# Mutating a minibinder against a Psychromonas helix-turn-helix protein

The target is a helix-turn-helix type 11 domain-containing protein from Psychromonas, or possibly one domain of it.

Target sequence: MPISRTKTSFYRRLLLAHFIDNGINTVPKIMDEIDIPRRTAQDSIASLKDLDIVCSFKGALKDGEYIIESWGGISKGWVADNIDSMKSQLGY

Starting binder: SPEEGFNEEDRAMLEEAYELHSEMAKEAHEKKGVEVDEALREEYRKMAEEIYAYGKKEGDSPSELKFRLVMLAENLLQ

Folding the sequences together gives this model.
Amino acid sequence: MPISRTKTSFYRRLLLAHFIDNGINTVPKIMDEIDIPRRTAQDSIASLKDLDIVCSFKGALKDGEYIIESWGGISKGWVADNIDSMKSQLGY
Amino acid sequence: SPEEGFNEEDRAMLEEAYELHSEMAKEAHEKKGVEVDEALREEYRKMAEEIYAYGKKEGDSPSELKFRLVMLAENLLQ
Repeated sequence: MPISRTKTSFYRRLLLAHFIDNGINTVPKIMDEIDIPRRTAQDSIASLKDLDIVCSFKGALKDGEYIIESWGGISKGWVADNIDSMKSQLGY
Repeated sequence: SPEEGFNEEDRAMLEEAYELHSEMAKEAHEKKGVEVDEALREEYRKMAEEIYAYGKKEGDSPSELKFRLVMLAENLLQ
């Protein structure tokens, strides 16, 4: 059975926050790293605030990059330690 | 009107956003055959000004305002 939509959405947002925090921090870079539609990447980034993860954009609009300002109550260490498991469960 | 309250920094950021939208319009045309005419550019300008003014009212930092503008422009490439 596939993982639930709730778990998929949660893990994808954590995965993208981890990518952004580690230099994979534009939509094209994220799409090159994992095979997801642009809309999926954009929606996941836009919804990080629903997890209290604060994401912003630094630099000039044409050349800038997303950044993670705060992980809220999420342990970024736990996410990093479990990143390979999350990728595997998402099918990436 | 929201543009009456914009200072030079605000206008410069909005002009950057209009340039970004133009670059994404070129990409959308090349990749998806989307025609982005002046009406669509004007629609983006209006929405960008509205979301920018809203974000300033909410106390957004410049980085948070940029986030809103980039997300709006990238809708062309969905």

All structures and binding effects described here are computed predictions, not measurements.

1. What does Met71Phe do to the starting binder? It is predicted to diminish binding sharply. Met71, on the binder's third helix, rests against the target's Tyr66, whereas the mutant cannot be placed reliably on the target. A rigid ring may be hard to accommodate among these particular neighbors. The starting design remains the running best.

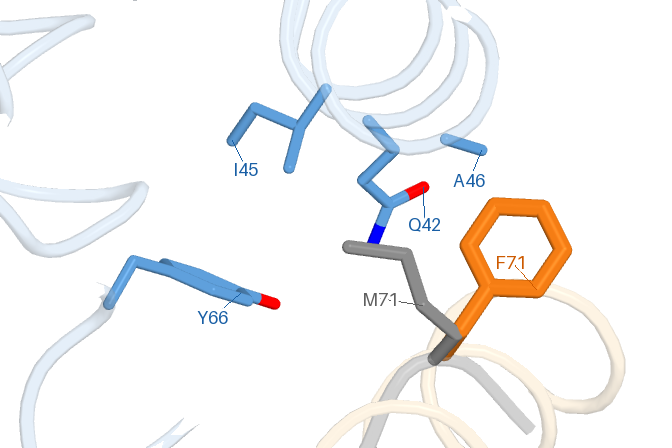
Met71Phe laid onto the earlier pose, with the old side chain in gray, the new one in orange and the target's Gln42, Ile45, Ala46 and Tyr66 in blue. Dashes in these pictures mark polar contacts in a single prediction; a bond that most other predictions lack is treated as absent in the text.

2. How do Glu19Arg and Leu20Ala fare together? The pair ranks far lower. Both lie on the binder's first helix, where Glu19 has no steady partner and Leu20 leans on Leu61 and Lys62 in a target loop. Alanine would give up most of that nonpolar contact, but the candidate's docking is uncertain and the charge reversal could also matter.

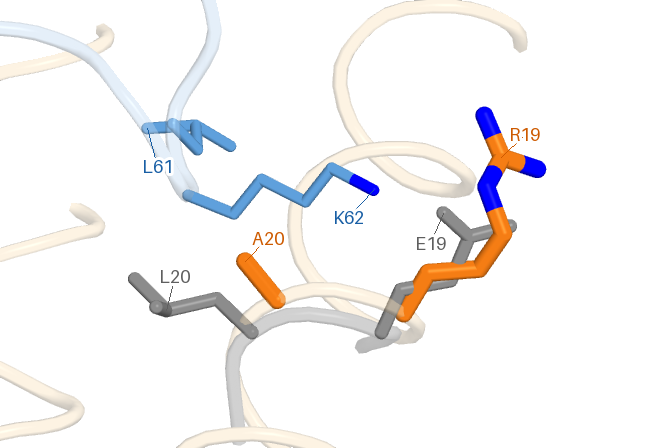
Leu20Ala and Glu19Arg beside the target's Leu61 and Lys62.

3. What happens with Lys66Ala? The calculation strongly disfavors it. The binder's Lys66, on the third helix, lies against the target's Phe57 and Leu61 and hydrogen-bonds to the backbone of Gly59. Lysine suits such a site because it has a greasy stem and a polar tip. Alanine supplies neither the reach nor the tip, which may be why no dependable binding mode emerges.

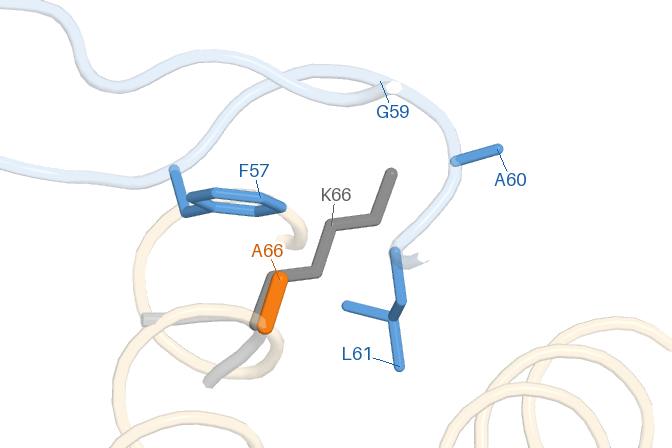
Lys66Ala with the target's Phe57, Gly59, Ala60 and Leu61.

4. What about Glu16Arg with Leu20Phe? This candidate is far inferior by the score. Glu16, on the binder's first helix, touches the target's Leu61 and hydrogen-bonds to its backbone, with Leu20 alongside. Arginine reverses the charge and phenylalanine adds bulk, so either could upset the fit to this loop. The modelled complex is too uncertain to say which.

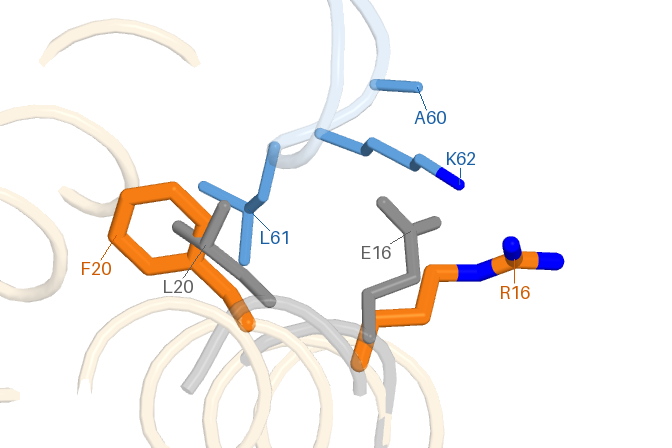
Leu20Phe and Glu16Arg near the target's Ala60, Leu61 and Lys62.

5. How does the binder respond to Glu19Lys and His29Glu? It ranks much lower and loses its well-defined placement. Neither first-helix residue had a steady contact with the target, so lost contacts do not explain the result. A positive charge near the target's Lys62 might be unwelcome, though the two mutations cannot be separated.

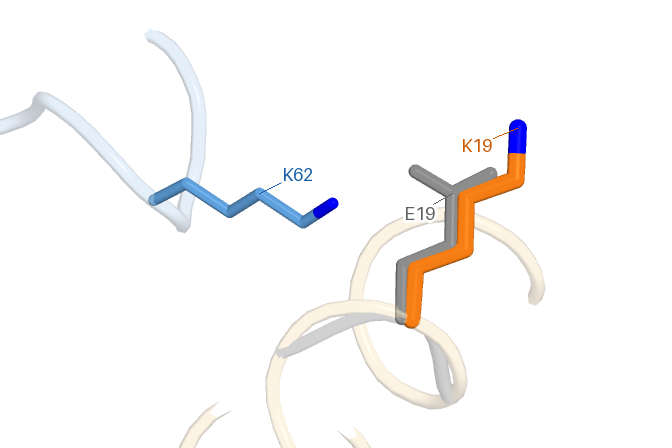
Glu19Lys laid onto the earlier pose, near the target's Lys62.

6. And Glu19Ser by itself? It is predicted to diminish binding. The serine gains a hydrogen bond to the target's Lys62, where glutamate had no lasting contact, yet the candidate still falls behind. Perhaps the negative charge helps at a distance, or glutamate supports the helix better.

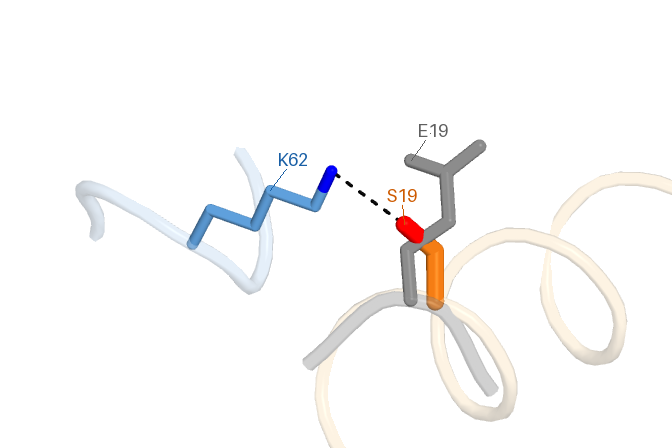
Glu19Ser next to the target's Lys62.

7. What comes of Leu20Ile with Phe67Asp? The pair is heavily disfavored by the calculation, with no trustworthy docking. Phe67, on the binder's third helix, covers the target's Ile45, Ala46, Cys55, Ser56 and Tyr66. Putting a charged aspartate on that largely nonpolar patch is probably costly. Isoleucine also changes the shape offered to the target's Leu61 and Lys62, so it may share responsibility.

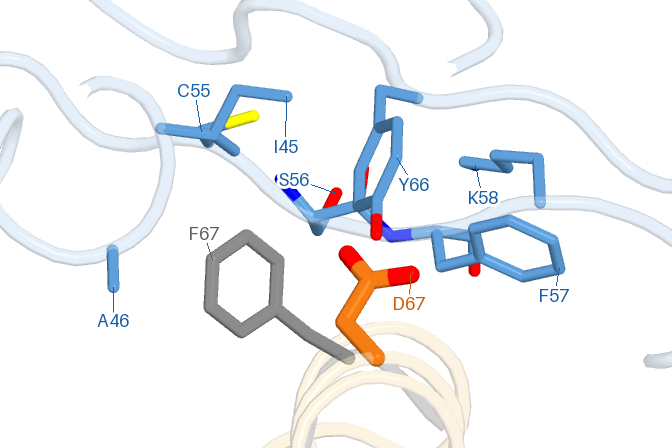
Phe67Asp laid onto the earlier pose, with the target's Ile45, Ala46, Cys55, Ser56, Phe57, Lys58 and Tyr66.

8. Where does Lys66His land? It ranks far below the running best, and its position on the target is unresolved. Histidine can form hydrogen bonds, but its short, stiff side chain probably cannot both lie along the target's Phe57 and Leu61 and reach the Gly59 backbone as lysine does.

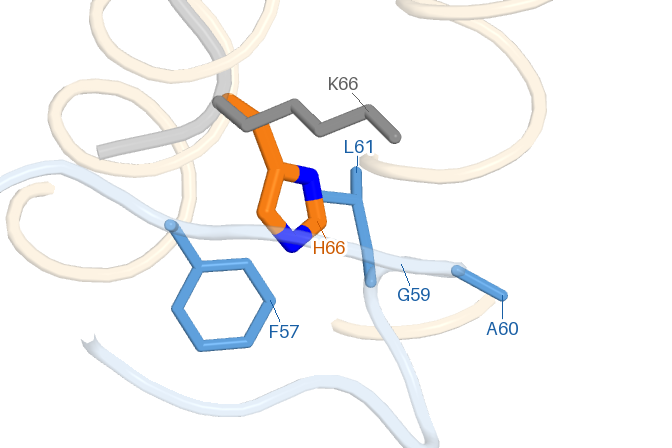
Lys66His laid onto the earlier pose, with the target's Phe57, Gly59, Ala60 and Leu61.

9. What is the effect of Glu27Trp plus Lys66Met? The candidate is inferior by the score, again without a reliable pose. Methionine resembles lysine's stem but lacks the amino group that bonds to the target's Gly59. Glu27, on the binder's first helix, had no steady contact, and the tryptophan's contribution is unknown.

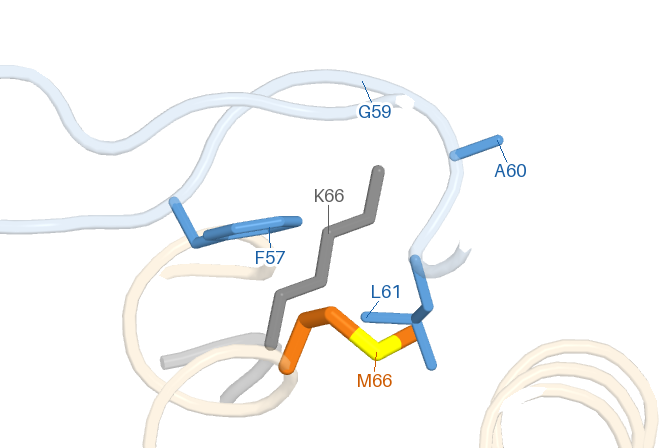
Lys66Met laid onto the earlier pose, with the target's Phe57, Gly59, Ala60 and Leu61.

10. How does Phe67Met compare? It is predicted to boost binding greatly. Of the patch that phenylalanine covered, methionine keeps only the target's Tyr66, so the gain does not come from more contact at this position. A slimmer, flexible side chain that is still nonpolar may let the helix settle better: the binder's Met71 now also reaches the target's Gln42 and Ile45. This candidate becomes the running best, and Met67 is carried forward.

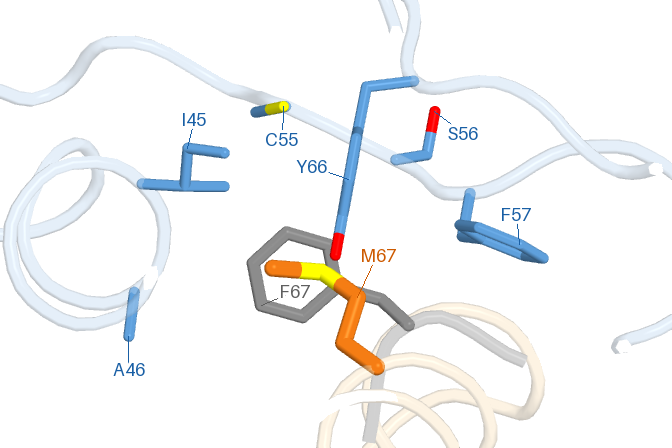
Phe67Met with the target's Ile45, Ala46, Cys55, Ser56, Phe57 and Tyr66.

11. On this new background, what does Lys66Leu do? The calculation disfavors it by a wide margin and finds no convincing arrangement of the two proteins. Leucine is chemically suited to the target's Phe57 and Leu61, but it is branched, uncharged and unable to bond to Gly59 through its side chain. Nonpolar character alone seems insufficient here.

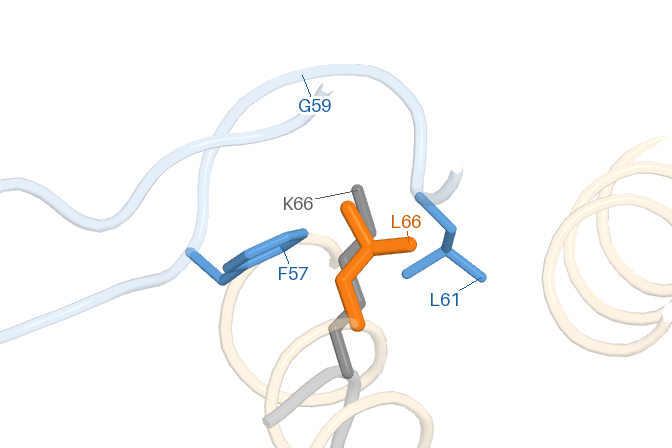
Lys66Leu beside the target's Phe57, Gly59 and Leu61.

12. What follows from Val70Ser? Predicted binding drops steeply, and the docking becomes uncertain. Val70 sits one turn along the binder's helix from Lys66 and nestles against the same target residues, Phe57 and Leu61. A small polar serine would probably leave this hydrophobic pair poorly covered.

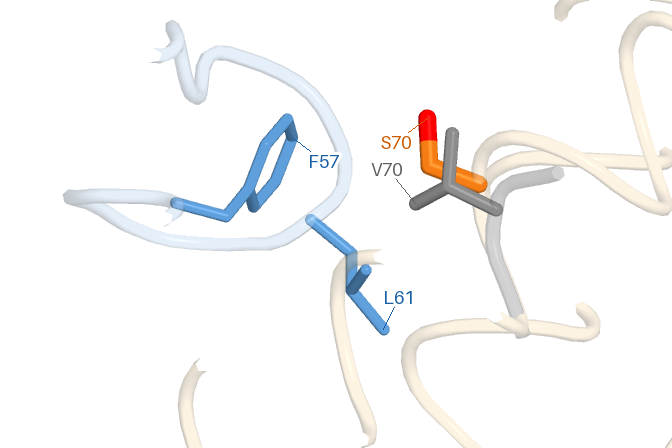
Val70Ser facing the target's Phe57 and Leu61.

13. How do His21Ile and Met71Phe perform together? They rank far higher. Position 21, on the binder's first helix, has no steady target contact before or after. Phe71 keeps methionine's contacts with the target's Gln42 and Ile45, including a backbone hydrogen bond to Gln42, but leaves Tyr66. Elsewhere, the binder's Glu74 gains a backbone hydrogen bond to the target's Arg38, while binder Leu20 loses touch with target Lys62 and binder Gln78 loses its bond to target Gln42. Met71Phe ranked far lower in the first candidate, so context matters: Met67 may leave room for the ring, or Ile21 may help from within the binder. Neither mutation can take sole credit, and both join the running best.

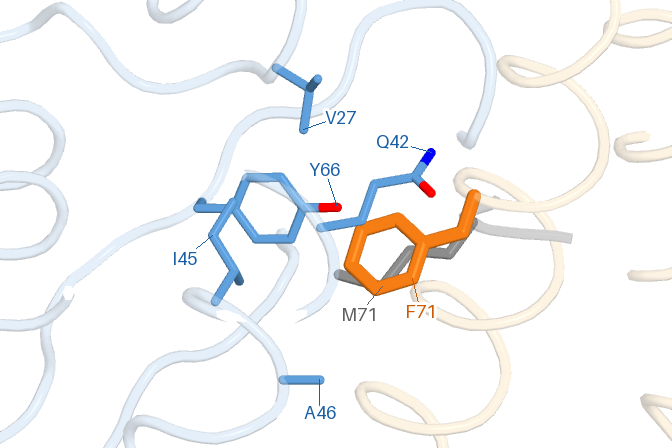
Met71Phe with the target's Val27, Gln42, Ile45, Ala46 and Tyr66.

14. What about Lys66Arg combined with Glu74Lys? The result is far inferior by the score. The binder adopts a different pose, in which neither new residue holds a steady contact. Gone are Lys66's interactions with the target's Phe57, Gly59 and Leu61, and Glu74's hydrogen bonds to its Arg38 and Gln42. Arginine's broader tip may fit poorly, or Lys74 may be repelled by the target's Arg38 and Arg39.

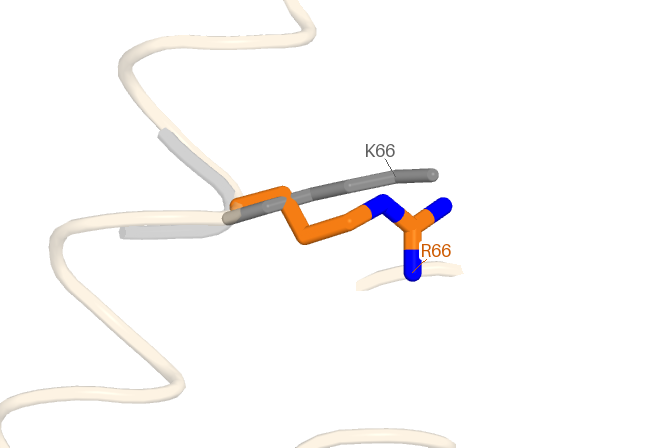
Lys66Arg with the old binder laid onto the new pose, where no target residue is close enough to be drawn.

15. What does Phe71Tyr change? It is predicted to diminish binding substantially. Tyrosine hydrogen-bonds to the target's Arg39 and Asp43 and still touches Gln42, but gives up Ile45 and the backbone bond to Gln42. The binder's Gln78 picks up target Arg39 and its Leu20 regains target Lys62, while its Glu74 loses the bond to target Arg38. The hydroxyl seems to draw the ring toward polar partners, which fail to repay the lost nonpolar fit.

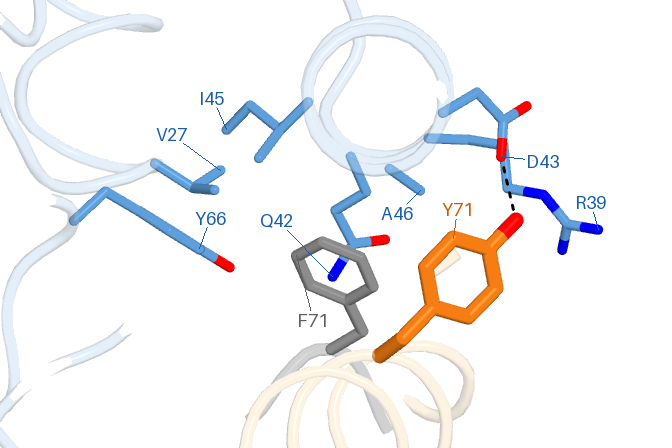
Phe71Tyr with the target's Val27, Arg39, Gln42, Asp43, Ile45, Ala46 and Tyr66.

16. How does Met13Ile with Leu20Tyr turn out? It ranks lower. Position 13, on the binder's first helix, only grazes the target's Leu61 with either side chain, while Tyr20 keeps Leu61 and adds Lys62. Farther away, the binder's Glu74 meets the target's Val27 and its Leu77 parts from the target's Arg38. The larger ring may nudge the whole binder, but the contacts give no clear explanation.

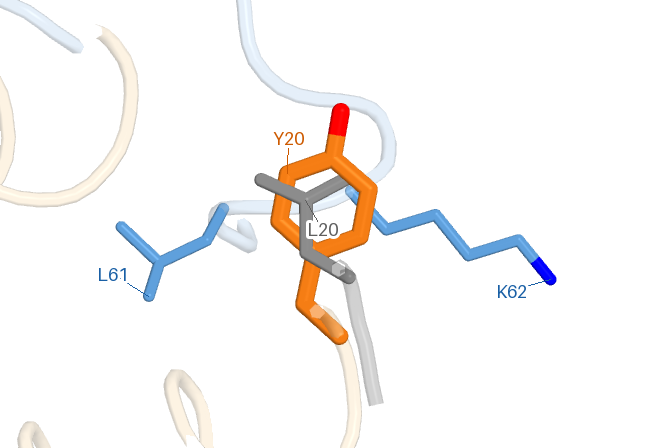
Leu20Tyr against the target's Leu61 and Lys62.

17. What do Glu23Arg and Leu69Phe bring? The calculation strongly disfavors them. Glu23, on the binder's first helix, forms a salt bridge with the target's Lys62, whereas the like-charged arginine hardly meets that residue. On the third helix, Phe69 touches the target's Leu61 as leucine did, but neighboring Val70 loses that contact and Glu74 loses its bond to the target's Arg38. Both the broken charge pair and the extra bulk could contribute.

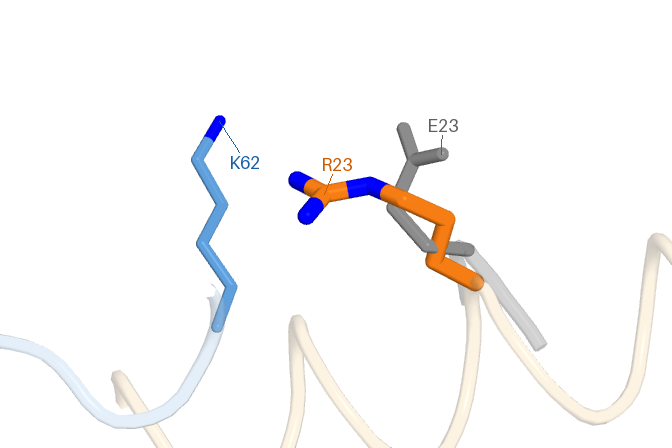
Glu23Arg with the old binder laid onto the new pose, near the target's Lys62.

The best design overall is candidate 13, carrying His21Ile, Phe67Met and Met71Phe. It ranks far above the starting binder, and its interface is predicted with confidence.

Final binder: SPEEGFNEEDRAMLEEAYELISEMAKEAHEKKGVEVDEALREEYRKMAEEIYAYGKKEGDSPSELKMRLVFLAENLLQ

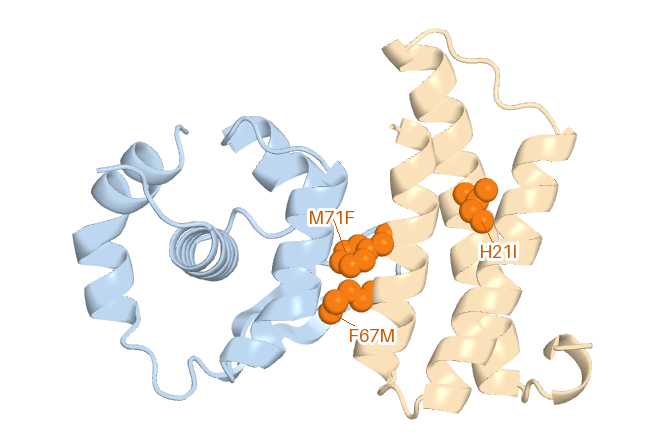
The final complex, with the target in pale blue, the binder in pale orange and the side chains that differ from the start as orange spheres.

So what does this target want from a binder? Around its Phe57 and Leu61, the predictions favor close nonpolar cover from the binder's Leu20, Leu69 and Val70, together with hydrogen bonds to the target backbone from Glu16, Ser63 and Lys66. Lysine at binder position 66 has the best support, since every candidate that replaced it ranked lower. Its flexible stem and polar tip both appear useful.

Facing the target's Tyr66, Ile45 and Gln42, the predictions favor a flexible methionine at binder position 67 and, in the company of Met67 and Ile21, phenylalanine at 71. The polar edges are met by the binder's Glu23, paired with target Lys62, and its Glu74 and Asn75, bonded to target Gln42, while binder Leu77 rests on target Arg38.

The calculations argue against serine at binder positions 19 and 70, tyrosine at 71, and phenylalanine at both 67 and 71 in the starting background. More tentatively, because these mutations came in pairs, they discourage a charge at 67, replacing Leu20, and turning the glutamates at 16, 19, 23 or 74 positive. Extra contacts alone are a poor guide here, as the predictions seem to favor side chains that fit without disturbing the rest of the interface.